Changing a nanobody's interface with a Pseudomonas RsaL-like protein

The target is an RsaL-like HTH domain-containing protein from an unclassified Pseudomonas.

Target sequence: MKPNKSRNSALVRELVQRRVDHNLSQKAFWARFGISQANASRIETTAMLSPSLSILLQLYAQGVIPDERLAVCDARD

Starting nanobody, numbered sequentially along its chain: QVQLQESGGGLVQPGGSLRLSCAASGSISSSYYMGWYRQPPGKQREWVATIYRSGSLDYADSVKGRFAISRDNAKNTVYLQMNDLKPEDTAVYYCNANDLGRRSWGQGTQVTVSS

Structure prediction before any mutation:
Amino acid sequence: MKPNKSRNSALVRELVQRRVDHNLSQKAFWARFGISQANASRIETTAMLSPSLSILLQLYAQGVIPDERLAVCDARD
Amino acid sequence: QVQLQESGGGLVQPGGSLRLSCAASGSISSSYYMGWYRQPPGKQREWVATIYRSGSLDYADSVKGRFAISRDNAKNTVYLQMNDLKPEDTAVYYCNANDLGRRSWGQGTQVTVSS
């Protein structure tokens, strides 16, 4: 099943605005989702998201997953 | 699409309080989030506060503990309670709604904090 490109594009644009609103760099924002800076740049440029990442980001964008909950799920920390 | 109309701005002394209201023409419960921005004189518009569809809240560091955003879905209105106001809070305050990459803005309401 192909990702919904128009929804993913709108989602990514909105998340970029949120990271800008919070004064977060591309690297700092996306690292919280376990995403490397290279992939973060590709996501912001192309809005290509796997289905699972798209679902996660939609829940985050709606506030279902608060920032503090996301921080405690960091696999590297 | 949502049309937004702010009210409640005015002139207030430092330490005072104001409550801003943002009345919407469409249901606010369908927006991914709603929020407040402000534009101080001669400066760029800056983010103030957000209320997400889930009910989660977020605030800019400069207003934490002094401002409170809230929502009344029955009245289709978002509020910004501003306490302990300071001269640096002087700005035009804008309400916004975001429906997944489509942002709607109100006309703005002036808040002036001056002794």

All structures and binding effects described here come from computation, and none has been measured.

The first mutant is D58Y/L100Q. In the starting nanobody, D58 of CDR2 hydrogen-bonds to the target's H22 and lies near the like charge of its D67, while L100 of CDR3 rests against the target's R7, A10 and L11. The pair is predicted to diminish binding. The mutant cannot be placed reliably on the target, so there are no new contacts to read. A bulky ring at 58 or the loss of a hydrophobic side chain at 100 could each be responsible. The starting sequence remains the working design.

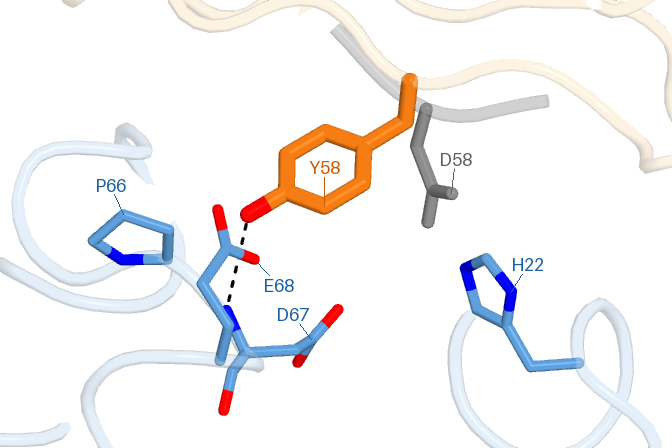
D58Y near the target's H22, P66, D67 and E68, with the old side chain in gray, the new one in orange and target residues in blue. Dashes in these pictures mark polar contacts in a single prediction; some don't hold up in repeat predictions, and the text doesn't count them.

Y33L replaces a CDR1 tyrosine that hydrogen-bonds to E14, on a helix of the target. Binding is predicted to diminish, and the mutant's position on the target becomes uncertain. Leucine has nothing to offer a carboxylate, which suggests that E14 needs a polar partner here.

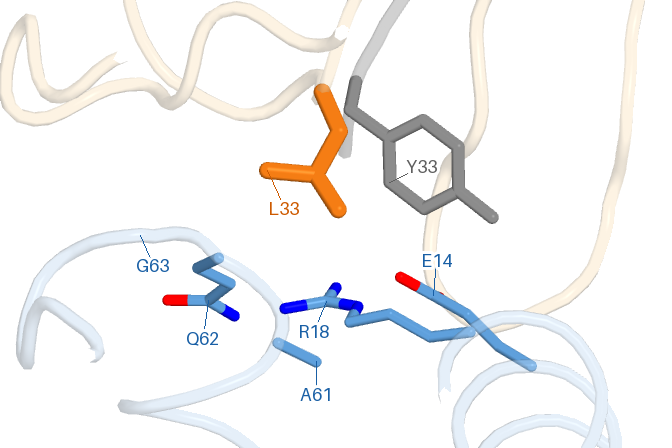
Y33L with the target's E14, R18, A61, Q62 and G63.

N98L alters CDR3, where the asparagine lies against that same target glutamate and hydrogen-bonds to it. This replacement is also predicted to diminish binding, and it yields no trustworthy complex. Leucine is close to asparagine in size, so the missing amide is the likelier cause: covering a charged group without hydrogen-bonding to it is usually costly.

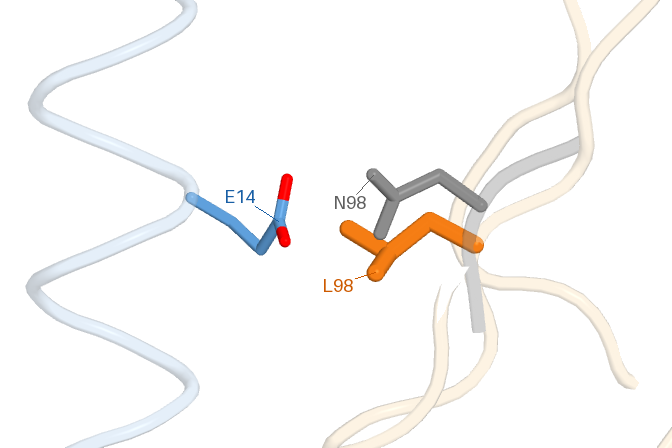
N98L beside the target's E14.

In CDR2, Y52L exchanges a tyrosine that hydrogen-bonds to the target's R18 and lies against R18, Q62 and G63. The change is predicted to diminish binding. With no dependable model of the bound mutant, I can only infer that leucine, shorter and without a hydroxyl, fails to span the helical R18 and the loop at G63.

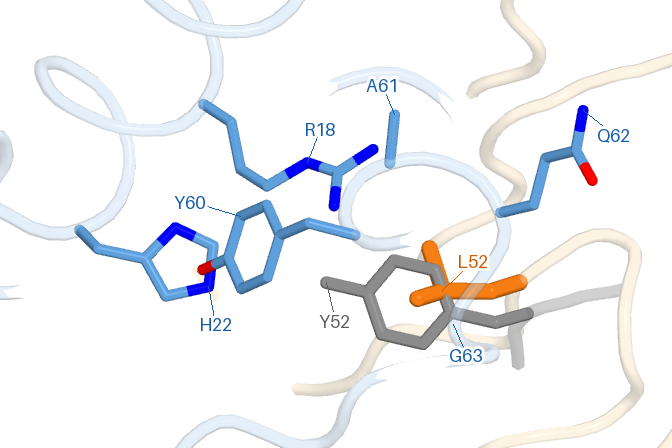
Y52L among the target's R18, H22, Y60, A61, Q62 and G63.

Y32D/S54G changes CDR1 and CDR2 together. Y32 leans on the target's A61 and Q62. S54 makes a backbone-to-backbone hydrogen bond with the target's Q62, bonds to the main chain of Q62 and G63, and touches G63 and V64. Together the replacements are predicted to diminish binding, leaving the binding mode unresolved. Aspartate puts a charge against an uncharged patch, while glycine removes a hydroxyl and may loosen the loop; either could do the damage.

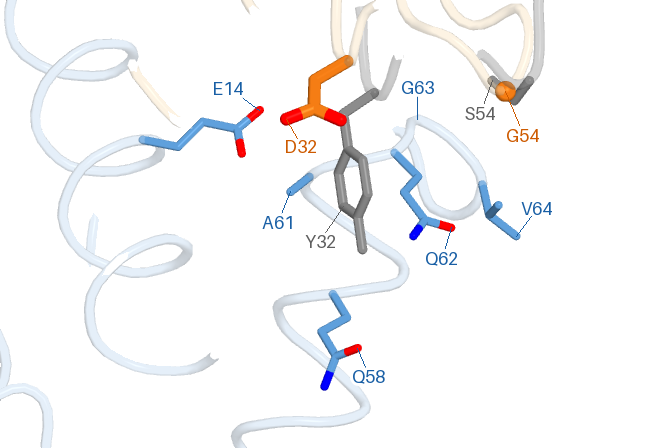
Y32D/S54G with the target's E14, Q58, A61, Q62, G63 and V64.

Y52D returns to the binder tyrosine that bonds to the target's R18 and contacts Q62 and G63. It is predicted to diminish binding, and again no convincing complex emerges. An acid might seem a natural partner for arginine, but aspartate is short and has no ring. Taken with Y52L, this suggests that the site needs the reach and flat surface of tyrosine.

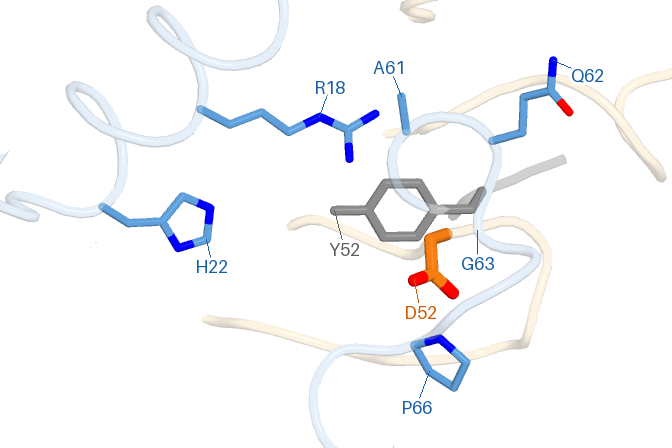
Y52D with the target's R18, H22, A61, Q62, G63 and P66.

S56Y replaces a CDR2 serine that hydrogen-bonds to the backbone of the target's G63. This mutant is predicted to boost binding and becomes the working design. The tyrosine gives up the serine's bond but lies along the target's G63 and P66, and hydrogen-bonds to the backbone of D67 and to E68. Glycine and proline offer a good surface for an aromatic ring, and the longer side chain reaches the start of the next helix, which probably accounts for the gain.

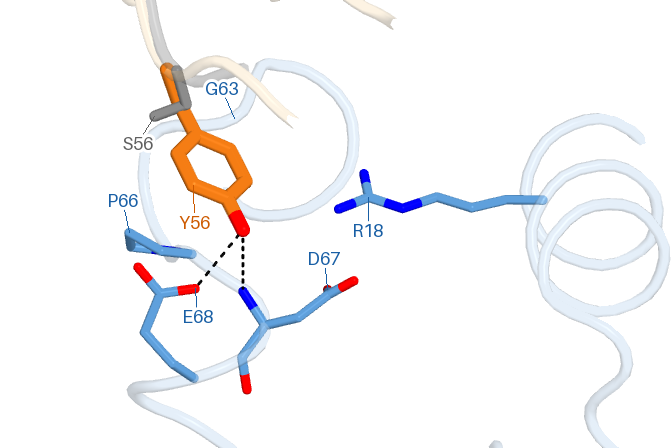
S56Y with the target's R18, G63, P66, D67 and E68.

The next mutant is R53N/N98Y. R53 in CDR2 shares a main-chain hydrogen bond with the target's Q62, and N98 in CDR3 touches and bonds to the target's E14. Relative to the working design, the combination is predicted to diminish binding, and its placement is unreliable. A main-chain bond could survive a change of side chain, so I suspect crowding by the tyrosine, especially as N98L also fared poorly. R53N is not tested alone, however, and may contribute.

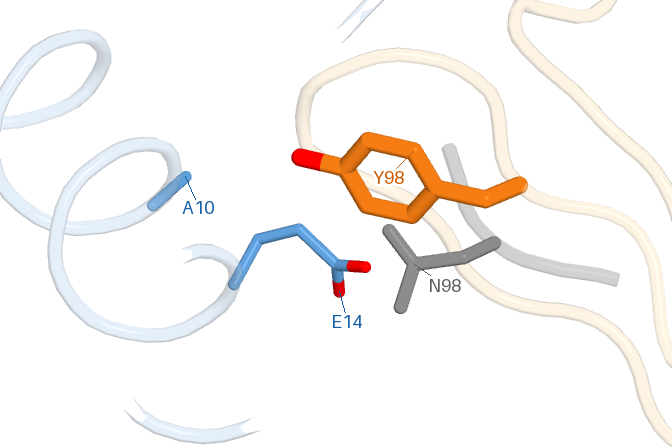
N98Y near the target's A10 and E14.

R103H replaces a CDR3 arginine that forms a salt bridge with the target's E14. Predicted binding is essentially unchanged, and the working design keeps its arginine. The histidine hydrogen-bonds to E14 instead, while the binder's N98 no longer fits as closely against that glutamate. A full positive charge at 103 seems dispensable, perhaps because another polar group can stand in.

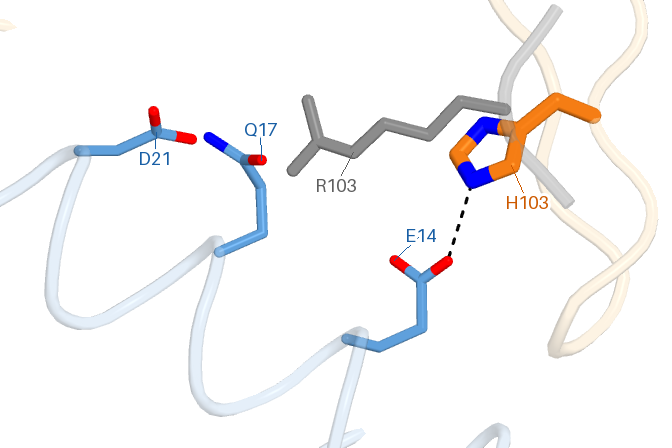
R103H with the target's E14, Q17 and D21.

D58Q changes, on its own, the CDR2 aspartate that bonds to the target's H22 and sits close to its D67. The replacement is predicted to boost binding, so it joins S56Y in the working design. Glutamine drops the bond to H22 and makes one to D67. The likely benefit is that a repulsion between acids becomes an attraction, since the neutral amide can donate a hydrogen bond to the carboxylate.

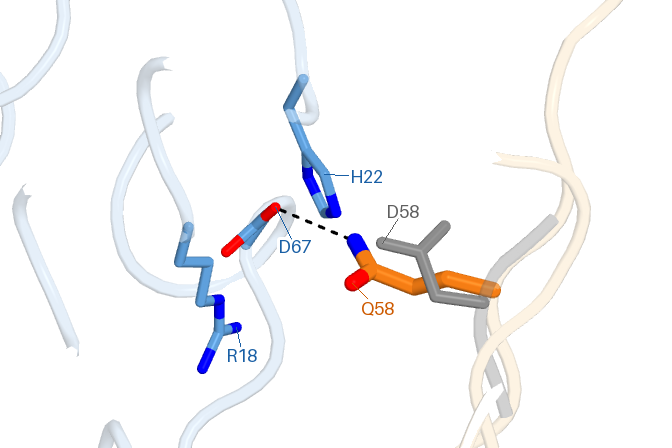
D58Q with the target's R18, H22 and D67.

Q58H then exchanges that glutamine, with its hydrogen bond to the target's D67, for histidine. Binding is predicted to diminish, and glutamine stays. The histidine touches D67 without bonding to it, and the binder's Y52 loses its hydrogen bond to the target's R18. Being neutral is apparently not the whole requirement: the stiffer ring may be unable to aim a donor at D67, and may disturb its neighbors.

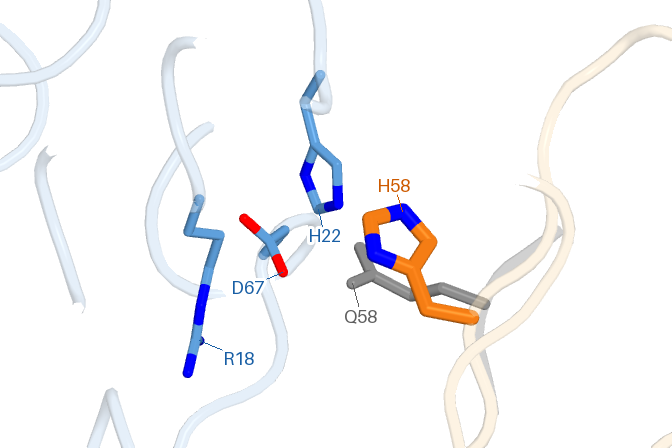
Q58H with the target's R18, H22 and D67.

Y33I/Y52L replaces two binder tyrosines. Y33 of CDR1 now both touches and hydrogen-bonds to the target's E14, and Y52 of CDR2 bonds to the target's R18 while contacting R18, Q62 and G63. This mutant is predicted to diminish binding sharply, and no credible bound arrangement is found. Leucine at either position was already unfavorable in the starting design, so both replacements probably contribute, each taking a hydrogen-bonding partner from a charged target residue.

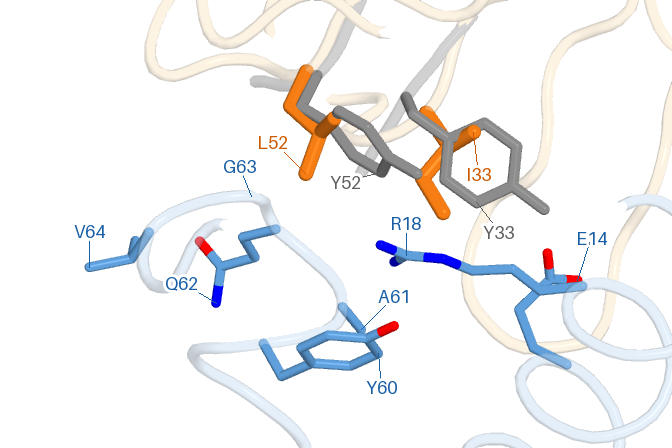
Y33I/Y52L laid onto the earlier design's pose, with the target's E14, R18, Y60, A61, Q62, G63 and V64.

In Y32Q/Y56D, the outgoing CDR1 tyrosine rests on the target's A61 and Q62. The outgoing CDR2 tyrosine covers the target's G63 and P66 and bonds to the D67 backbone and E68. The pair is predicted to diminish binding greatly, and the model cannot settle on where the nanobody sits. Aspartate at 56 would remove the ring and bring negative charge toward D67 and E68, while glutamine makes position 32 less hydrophobic. Their shares of the loss cannot be separated.

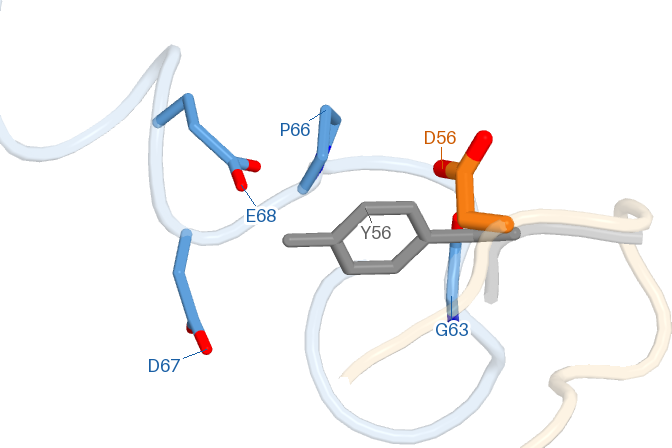
Y56D with the target's G63, P66, D67 and E68.

Y52I tries another side chain in place of the CDR2 tyrosine that joins the target's R18 to its Q62 and G63. It is predicted to diminish binding severely, again with no reliable complex. Leucine, aspartate and isoleucine have now each fared worse here. Neither hydrophobicity nor an opposite charge seems to substitute for a ring tipped with a hydroxyl.

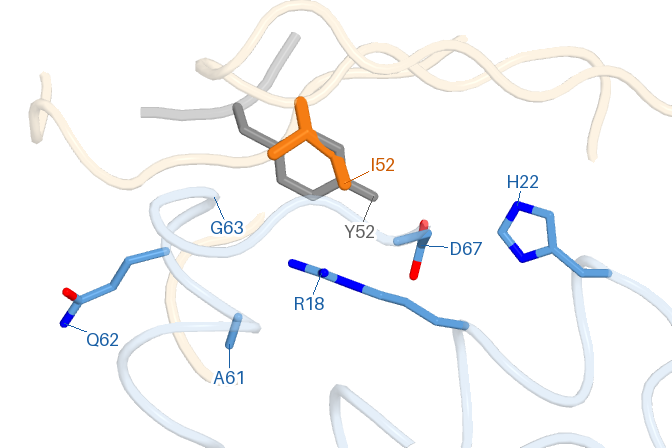
Y52I with the target's R18, H22, A61, Q62, G63 and D67.

Y56E replaces the binder tyrosine lying over the target's G63 and P66 and bonded to the D67 backbone and E68. The result is predicted to diminish binding. Glutamate still touches P66, but the G63 contact and the hydrogen bonds are gone. It offers little flat surface, and its charge is probably unwelcome near the target's acids. This supports the idea that aspartate at 56 contributed to the loss in Y32Q/Y56D.

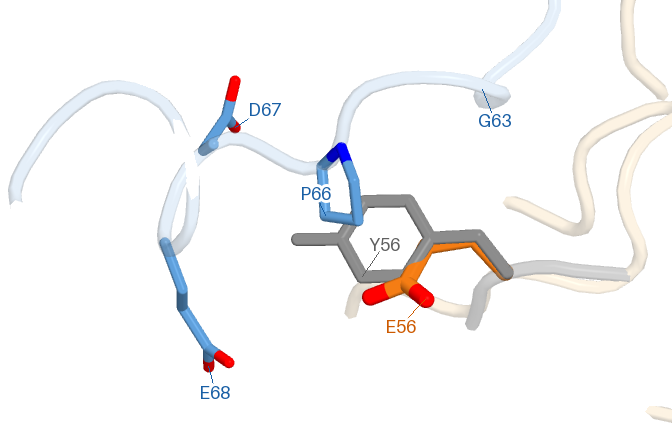
Y56E with the target's G63, P66, D67 and E68.

Y32I/Y33R changes adjacent CDR1 tyrosines, the first resting on the target's A61 and Q62, the second touching and hydrogen-bonding to its E14. The mutant is predicted to boost binding greatly, and both replacements enter the working design. I32 keeps the contacts with A61 and Q62, and R33 forms a salt bridge with E14.

CDR3 adjusts as well. The binder's N98 fits less closely against E14 but gains a hydrogen bond to the target's Q17, and the backbone of the binder's G101 now bonds to E14 and Q17. R103 of the binder gives up its salt bridge with E14 and is found at the target's Q17 and D21. Arginine opposite a glutamate is an appealing explanation, consistent with the poor showing of aliphatic residues at 33, but neither replacement is tested alone, so the credit belongs to the pair.

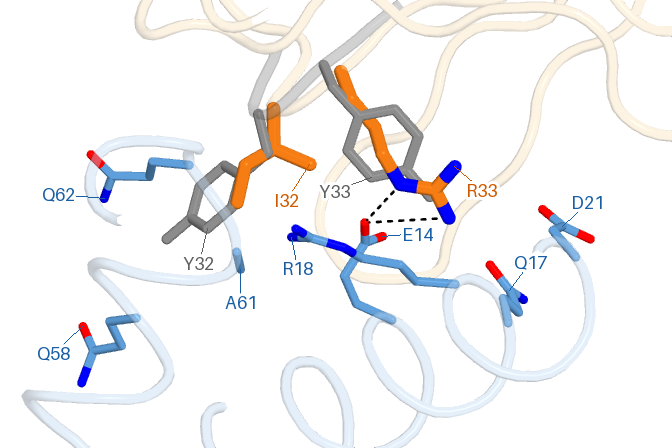
Y32I/Y33R with the target's E14, Q17, R18, D21, Q58, A61 and Q62.

S54Q lengthens the CDR2 serine that bonds to the main chain of the target's Q62 and G63 and touches G63 and V64. This single replacement is predicted to diminish binding drastically. Glutamine retains only the V64 contact, losing even the backbone-to-backbone bond, and over in CDR3 the binder's L100 parts from the target's L11. The site probably has room only for a small side chain, and a longer one may push the nanobody out of position.

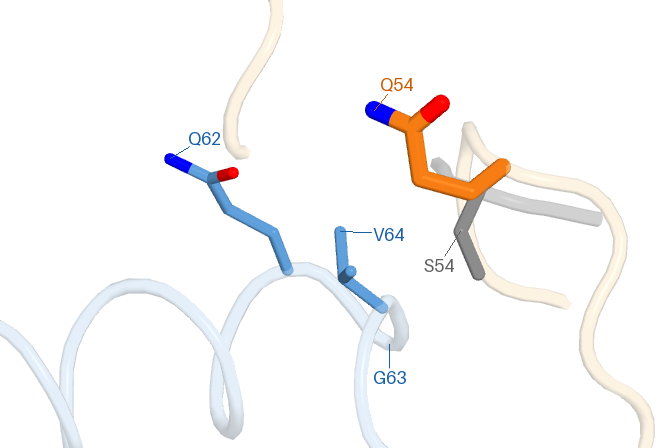
S54Q with the target's Q62, G63 and V64.

R103N replaces the CDR3 arginine that now lies against the target's Q17 and forms a salt bridge with its D21. Binding is predicted to stay about the same, and the replacement is not carried forward. N103 hydrogen-bonds to Q17, as does the binder's framework residue Y37, and the binder's N98 settles back against the target's E14. In exchange, N98 loses its bond to Q17, and the binder's G101 loses its backbone bonds to E14 and Q17. The gains and losses seem to cancel, and as with histidine, the charge at 103 appears optional.

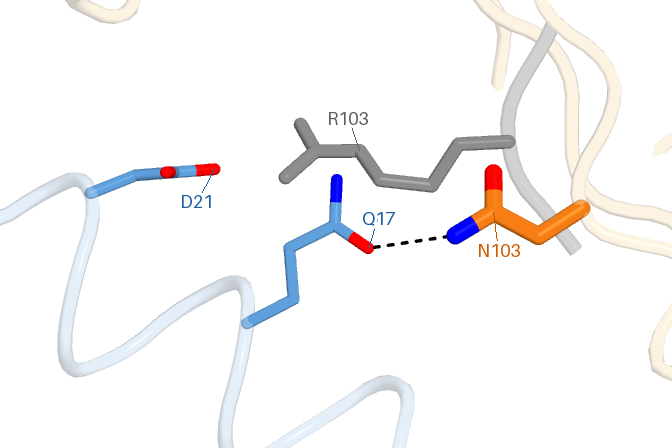
R103N with the target's Q17 and D21.

The best design of the run carries Y32I/Y33R/S56Y/D58Q. It is predicted to bind far better than the starting nanobody, and its interface is modelled with confidence.

Final sequence: QVQLQESGGGLVQPGGSLRLSCAASGSISSSIRMGWYRQPPGKQREWVATIYRSGYLQYADSVKGRFAISRDNAKNTVYLQMNDLKPEDTAVYYCNANDLGRRSWGQGTQVTVSS

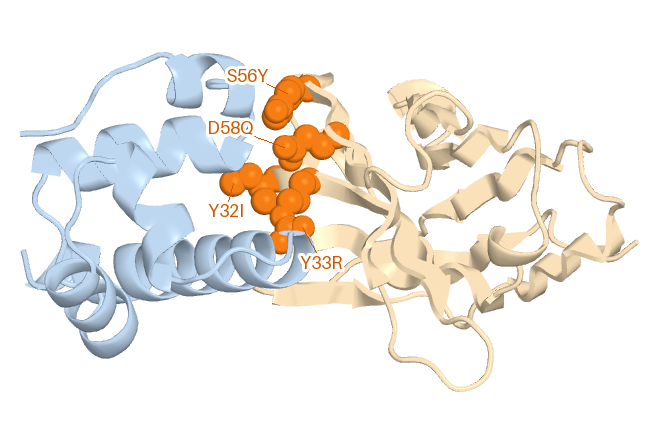
The whole final complex, with the target in pale blue, the binder in pale orange and the side chains that differ from the start as orange spheres.

Along the target's helix bearing E14, Q17 and R18, the predictions favor polar partners. They favor arginine at binder position 33 for E14, at least alongside isoleucine at 32 against A61 and Q62, together with asparagine at 98 for E14 and Q17 and tyrosine at 52 for R18. Position 103 accepts arginine, histidine or asparagine. The binder's L100 covers the target's A10 and L11, and framework residues Y37 and W47 meet its D21 and H22, although these positions are not tested singly.

Along the target's stretch from Q62 to E68, the predictions favor a small serine at binder position 54 to bond with the main chain, a tyrosine at 56 to cover G63 and P66 and reach D67 and E68, and a neutral, flexible glutamine at 58 to bond with D67. They argue against acids at 56 or 58, histidine in place of glutamine at 58, a long side chain at 54, aliphatic residues at 33 or 98, and giving up the tyrosine at 52.